How can a small helical protein grip a surface where oily side chains lie among charged ones? It has to cover the nonpolar groups while leaving each charge either a partner or access to water. This is the problem posed by a site on the ATP-binding cassette domain-containing protein of Mycoplasmopsis synoviae.

The target sequence, possibly one domain of the protein, is: MDNLNVYSFLKEIPYGSLLPNEEFKSLSVKNLTLGFGHMQVFKDFNLKVLPNQKVLIQSESGCGKSTLAKIIVNLNNDDYLGEIFYNKNKYNSDTVTVNKISFLSEESILFHDYKVQDIFEFSKLENLEKEKLLEIFQIDFWNENQEFKDLSLRQKQRLLVLKSYIENKDIKIYDESFANIDAKTRNKIIKSLLKSDKTMIIISHHMPKNLVSLFDQVINL

The starting binder, a miniprotein of 64 residues, is: GLTYEEKLEEVEKARKEYIPELKRLMKIIKDAEKAGDEKKVAKAEAKYLVLEYFLEKVVVKILS

Backbone model:
């Protein structure tokens, strides 16, 4: 898909390509094989993610782990061998994952343009829960009219992690989403995420050992 | 190929095409929620999420 024209999109929304509205049972990556020139990133790679599992993917290189995240959300540009399943439903080239999988990448700060208050729009949280989350994520810049573009990089990153966390989606993928947060705050946020009932895939090149032990699966690429 | 600066310019062009419709959909969602129209909320939310997904796909393509 070279370029998506907004006007074509507005007239031809492929709602039939969304992942089915089923209860989440598993996400499976089967026999994934991919290389770039002389570098083989994956060879017969397998991953199965079950409800409430916390999966850590670590790598010294950003190439392989970011590629996996994009493949799981069907945003990758490169051809690969293997299959991906949401429950029993096999992905195809037209599969759209946005209704079931929340994806936060390093690039996410480049294309969001909304007011800070809008992060709660897709949630059914009570005010007490909202206040608790704002405290944990250290969101002290809450203003109904505060725009995302006017936030510091640190503020943007914390807000996007919170937005992804509260979205009503089955799986949360955090791809290098904590790099601009100070270590103490980052560790507090991650510890809170790992204690939740959310299903998560966290991709990081550096995770403290005491946090690594809290994950259900740890994959070193 | 394109330089990183040229890629960022293409990202901004894409954002300018998508952002106005995303904002329009967000307003529709907020208004429908205030009116208690759950069907309209669900429909507009689906459109918003799909449009946001395709913007991400375009940005990923540009930056690759």
């Amino acid at each position: 898909m070279d370029n998506l024209n907004v006007y074509s999109f507005l007239k031809e929304i492929p709602y039939g390509s969304l992942l089915p509205n089923e209860e989440f049972k598993s996400l499976s990556v089967k026999n994934l094989t991919l290389g770039f020139g002389h570098m083989q990133v994956f060879k017969d790679f397998n991953l199965k993610v079950l409800p409430n599992q916390k999966v850590l993917i670590q790598s010294e290189s950003g190439c392989g782990k970011s590629t996996l995240a994009k493949i799981i959300v069907n945003l990758n540009n490169d051809d690969y061998l293997g299959e991906i399943f949401y429950n029993k439903n096999k992905y195809n080239s037209d599969t759209v994952t946005v209704n079931k999988i929340s994806f936060l990448s390093e690039e996410s700060i480049l294309f969001h343009d909304y007011k800070v208050q809008d992060i709660f729009e897709f949630s059914k949280l009570e005010n007490l829960e909202k206040e608790k989350l704002l405290e944990i994520f250290q969101i002290d810049f809450w203003n109904e009219n505060q725009e995302f573009k006017d936030l510091s990089l640190r503020q943007k990153q914390r807000l996007l992690v919170l937005k992804s966390y509260i979205e009503n989606k089955d799986i949360k993928i955090y791809d290098e989403s904590f790099a601009n947060i100070d270590a103490k705050t980052r560790n507090k946020i991650i510890k809170s995420l790992l204690k939740s009932d959310k299903t998560m895939i966290i991709i990081s090149h550096h995770m403290p050992k005491n946090l690594v032990s809290l994950f259900d699966q740890v994959i070193n690429l | 190929g394109l330089t990183y600066e040229e890629k960022l310019e293409e990202v901004e062009k894409a954002r300018k095409e998508y952002i106005p419709e995303l904002k329009r959909l967000m307003k529709i969602i907020k208004d429908a929620e205030k009116a208690g129209d759950e069907k309209k909320v669900a429909k507009a939310e689906a459109k918003y999420l799909v449009l946001e997904y395709f913007l991400e796909k375009v940005v990923v393509k540009i930056l690759s």

All structures and binding outcomes here are computed predictions, and none is a measurement. Each candidate is built from and compared with the reference, meaning the best design so far.

How does predicted binding shift, if at all, with E33D in the binder's first helix and Y53E in its second? The starting design cannot be placed reliably on the target, so the old contacts are unknown. It shifts downward. This candidate has no dependable placement either, which leaves the cause open, and both substitutions are dropped.

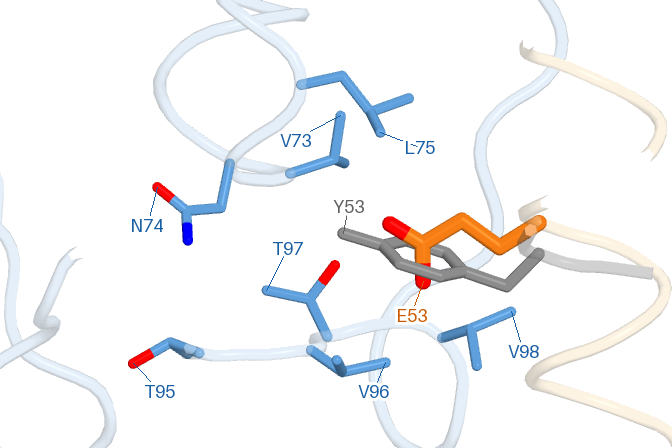
Binder Y53E near target V73, N74, L75 and V98, with the old side chain gray, the new one orange and target residues blue. Throughout, dashed lines are the polar contacts of just the one model drawn; the text follows the consensus of the predictions, so the two can differ.

Is a candidate with K30Y and E56Y, replacing a charged residue of unknown contacts on each helix, worth synthesizing for tighter binding? No, it is predicted to bind worse. Its position on the target remains too uncertain to say why, and the start stays the reference.

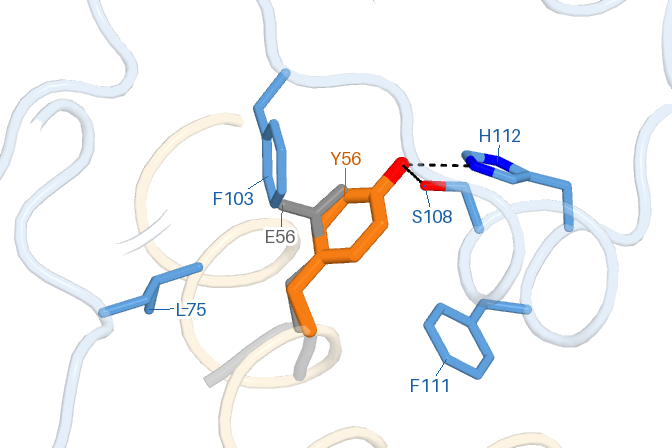
Binder E56Y near target L75, F103 and F111.

Weaker or stronger: the binder with E33K, which reverses a first-helix charge whose partners are unknown? Far stronger, by prediction. The binder now has a credible placement, with K33 forming a salt bridge to target E121 and a hydrogen bond to its backbone. An acid here, whether glutamate or aspartate, plausibly repels E121. This candidate becomes the reference.

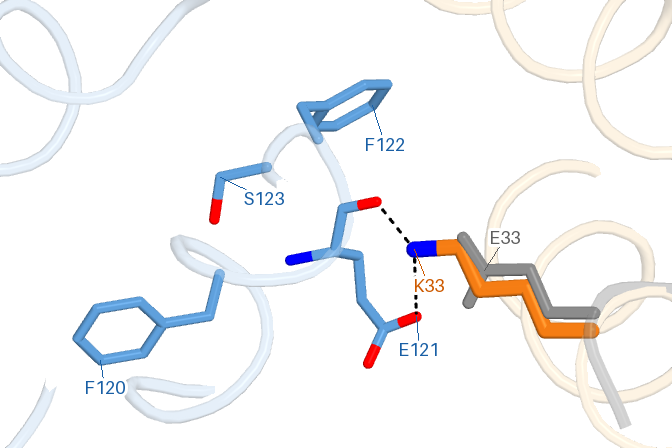
Binder E33K near target F120, E121 and F122.

Which way does predicted binding move with Y53A and V59I on the second helix? Y53 hydrogen-bonds to the backbone of target V73 and N74 and rests against L75, V96 and V98, while binder V59 meets target F111. It moves downward, so neither is kept. I59 still reaches F111, but A53 retains only V98. Losing the tyrosine's ring and hydroxyl seems the likelier cause, though the two substitutions are not separated.

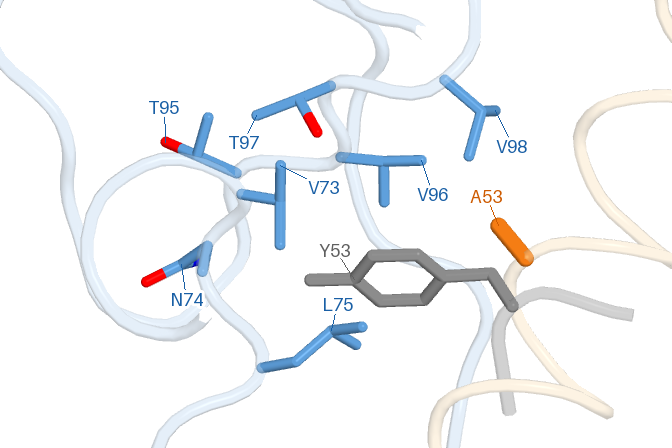
Binder Y53A near target V73, N74, L75, V96 and V98.

Y48, on the binder's second helix, lies against target F122. Is Y48L worth making? No, its predicted binding is far worse, and the tyrosine stays. Leucine still touches F122, but binder L49 loses that contact, R15 loses its salt bridge to target D113, and binder E52 ends up near the like charge of target E167. The larger aromatic side chain may set how the whole binder sits.

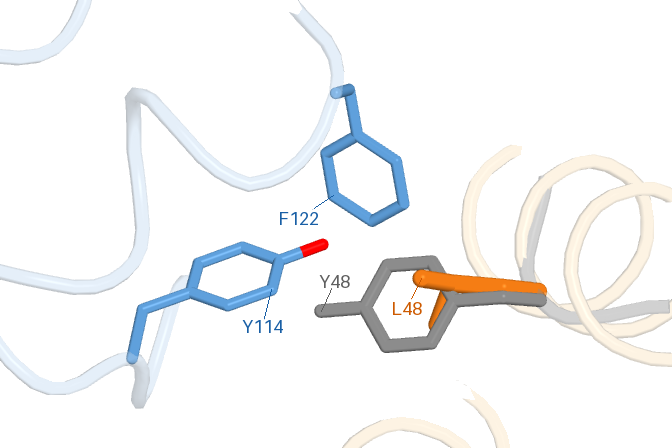
Binder Y48L near target Y114 and F122.

Weaker or stronger with A46Q and E56M, both on the second helix? A46 only grazes target I13, and E56 lies against target L75, F103 and F111. The prediction is stronger, and both enter the reference. Q46 reaches target Y15 and L18, whereas M56 keeps only F111. Glutamine's longer reach may be what helps, but this pair alone cannot show that.

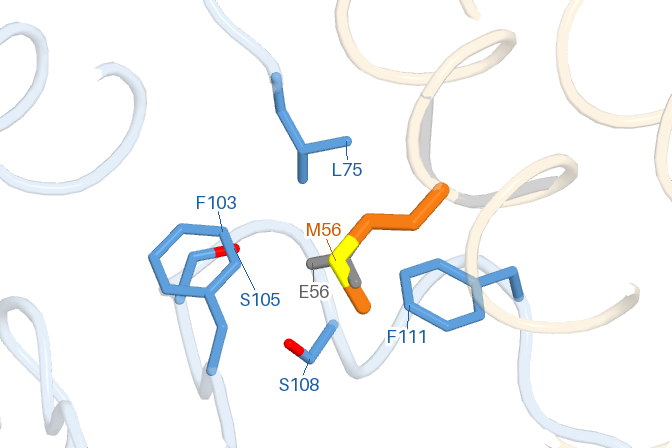
Binder E56M near target L75, F103 and F111.

Does predicted binding shift when M56E turns that methionine, resting on target F111, back into glutamate? It hardly shifts, and the reference keeps M56. Glutamate regains target L75 and F103, while binder E52 loses a salt bridge to target K163. Since the two residues fare about equally, the preceding gain probably comes from A46Q.

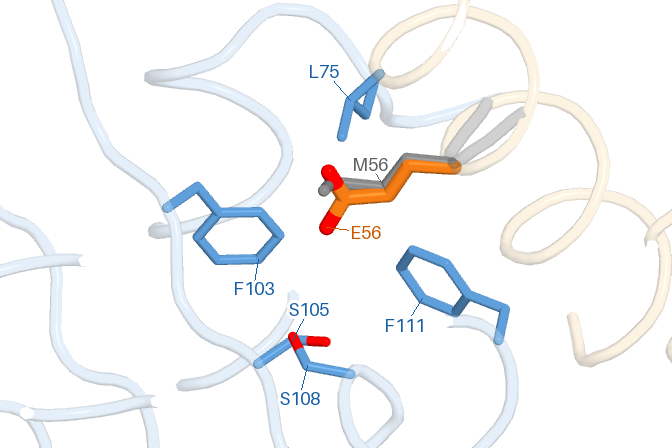
Binder M56E near target L75, F103 and F111.

Would K23Y with V50Y repay synthesis? On the first helix K23 forms a salt bridge with target D113, and on the second V50 just brushes target L18 and V98. No, binding is expected to weaken, so both are set aside. Y23 lies against target D113 and Y114. Y50 contacts target P14, G16, L18 and V96 and hydrogen-bonds to the G16 backbone. The lost charge pair or the added bulk may outweigh these new contacts.

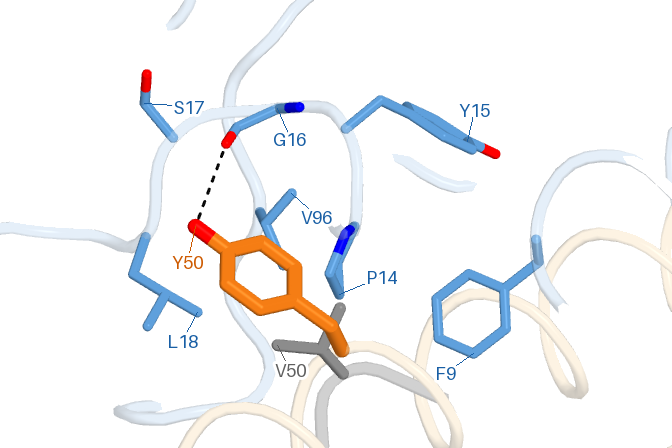
Binder V50Y near target P14, G16, L18 and V96.

Weaker or stronger: the binder with K47E, at a second-helix position that skims target Y15? Neither, in the prediction, and the reference stands. Glutamate settles more fully against Y15, yet the sign of the charge seems to matter little here.

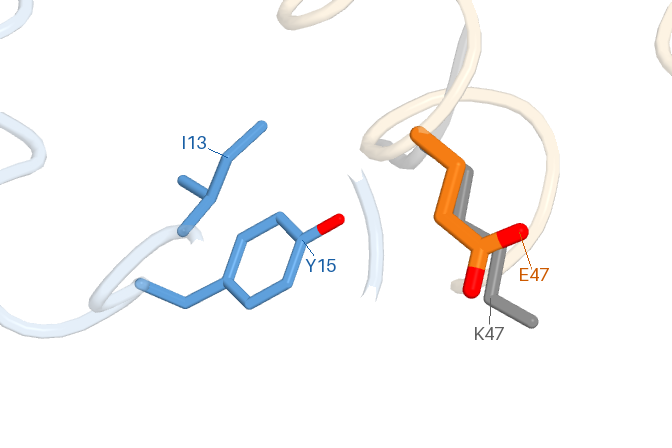
Binder K47E near target I13 and Y15.

What happens to computed binding with E21R, where the first-helix glutamate makes only glancing contact with target V6? It stays about level, so E21 remains. The binder shifts, bringing R21, R24 and L25 against target F9 while its R15 leaves target F111. The gains and the loss may simply offset each other.

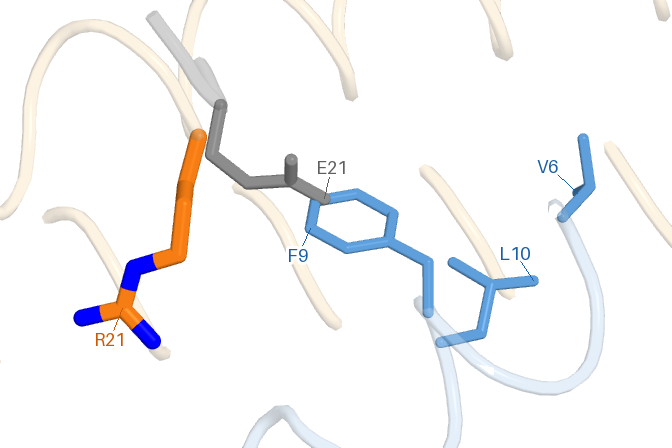
Binder E21R near target V6, F9 and L10.

If tighter binding is the goal, is it worth making F54L with M56S? On the second helix, F54 sits against target F9 and V96, and M56 against target F111. No, the pair is predicted to bind worse and is not retained. L54 touches target L10 and I13 instead, S56 scarcely reaches L75 and F111, and binder Y53 loses its hydrogen bond to target V73. Shrinking both side chains probably loosens the packing, though the share of each is unknown.

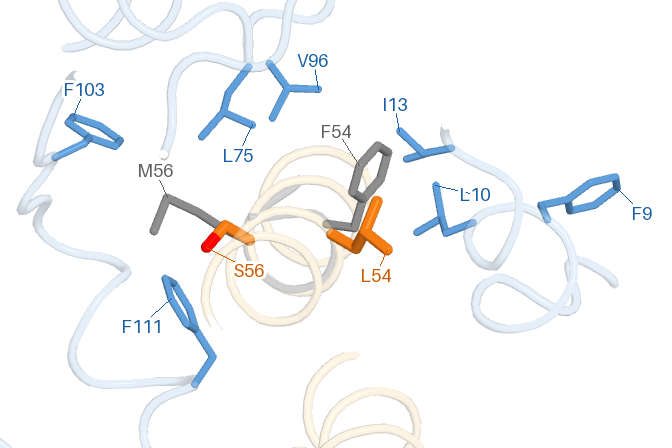
Binder F54L and M56S near target F9, L10, I13, L75, V96 and F111.

Weaker or stronger when M56W puts a large double ring in place of the methionine on target F111? Weaker, as modelled, and the reference is unchanged. Tryptophan touches target L75, F103, S108 and F111, but the binder's neighboring L55 loses its hold on F111. A bulky residue may gain contacts at its neighbor's expense.

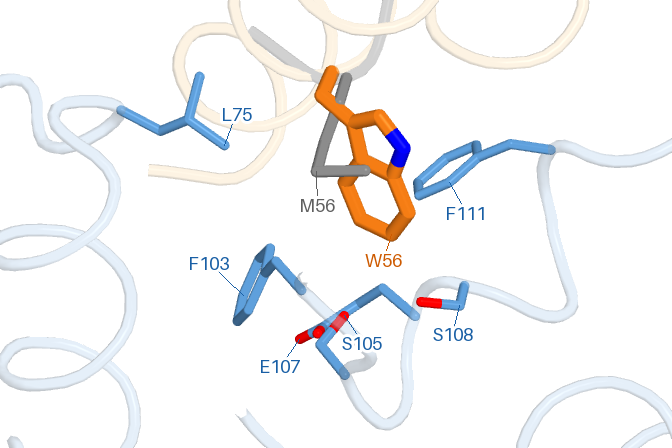
Binder M56W near target L75, F103, S108 and F111.

Near the end of the second helix, binder L63 leans on target E107. How does L63I move predicted binding? It makes no real difference and is not carried forward. Isoleucine keeps E107 and adds target L110, which suggests that either shape suits this position.

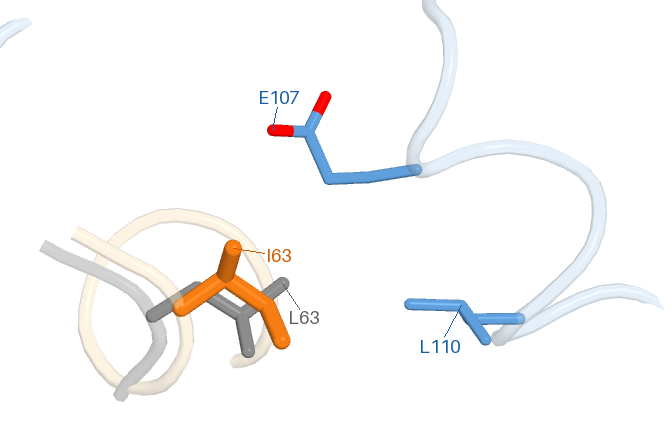
Binder L63I near target E107 and L110.

Is there a case for synthesizing Q46N with L51W? On the second helix, Q46 touches target Y15 and L18, while L51 is at the edge of contact with target V6. Probably not, as predicted binding looks unchanged, and the reference holds. N46 keeps only L18, W51 meets target P14, and the binder shifts. Its R15 gains a hydrogen bond to the target H112 backbone while its E52 loses the salt bridge to target K163, in what may be an even trade.

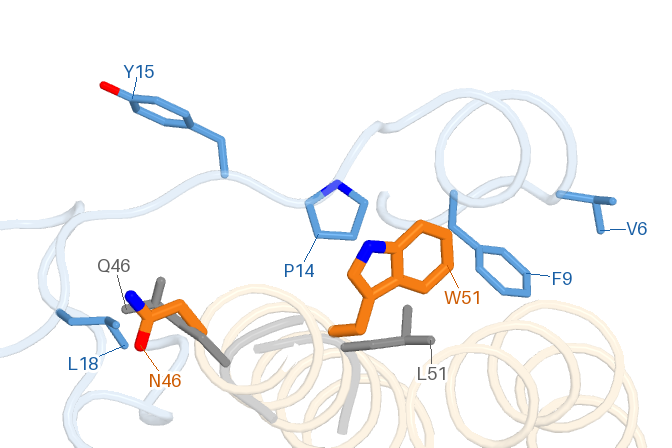
Binder Q46N and L51W near target V6, P14, Y15 and L18.

Weaker or stronger: V50Y with L55V, where second-helix V50 lightly touches target L18 and V98 and binder L55 rests on target F111? Weaker, by prediction, so neither is adopted. Y50 lies against target L18 and V96, and V55 still meets F111, so the contacts offer no clear explanation. Both candidates carrying Y50 fare worse, which casts suspicion on it without isolating it.

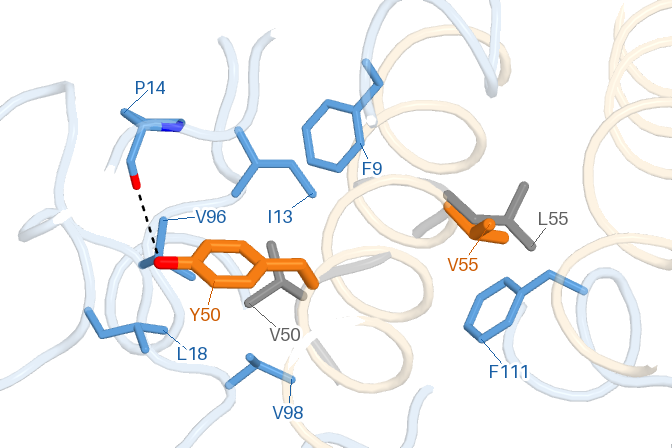
Binder V50Y and L55V near target L18, V96, V98 and F111.

How does predicted binding shift, if at all, with I19S and M56E? I19, on the first helix, presses against target D113, and M56 against target F111. It shifts upward, and this candidate becomes the reference. S19 hydrogen-bonds to D113, E56 spans target L75, F103 and F111, and binder E52 gains a hydrogen bond to target H112. Because M56E alone changes little, the serine probably supplies the gain: a hydroxyl can satisfy a carboxylate that isoleucine only screens from water.

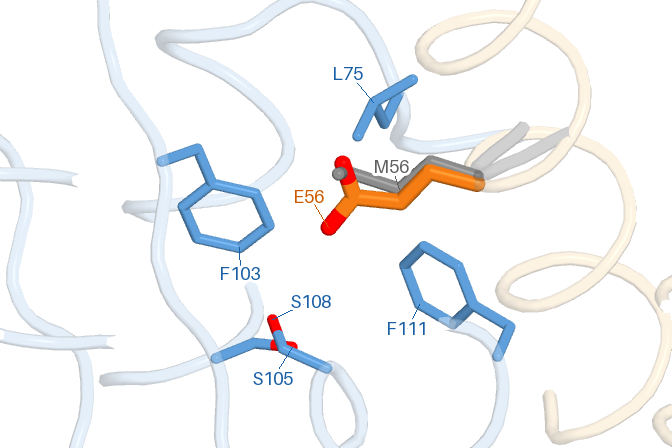
Binder M56E near target L75, F103, S108 and F111.

That candidate is the best of the series, with a confidently modelled interface and far better predicted binding than the start. It differs from the start by I19S, E33K and A46Q, and its sequence is: GLTYEEKLEEVEKARKEYSPELKRLMKIIKDAKKAGDEKKVAKAEQKYLVLEYFLEKVVVKILS

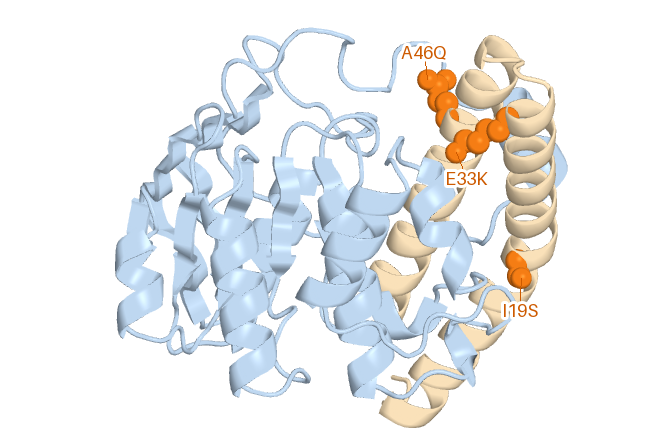
The whole final complex, with the target pale blue, the binder pale orange and the side chains that differ from the start as orange spheres.

So what does this target want from a binder? Along the first helix, the predictions favor positive charges and hydrogen-bond donors facing the target's acids. Binder K33 at target E121 is the clearest case, joined by K30 at target D118 and by R15, S19 and K23 around target D113.

Along the second helix they favor aromatic side chains on nonpolar patches. Binder Y48 on target F122 has the firmest support. Paired substitutions also point to Y53, which combines packing with hydrogen bonds to the target backbone, and to F54 on target F9 and V96. Binder L55 and V59 cover target F111, glutamine appears preferable to alanine at binder position 46, and position 56 takes a flexible, medium-sized glutamate or methionine.

The predictions argue against an acid at binder position 33, leucine at 48 and tryptophan at 56, and less certainly against tyrosine at 50 or smaller residues at 53 and 54. The substitutions tried at 21, 47, 51 and 63 add contacts but leave predicted binding about the same, so touching more of the target is not enough by itself.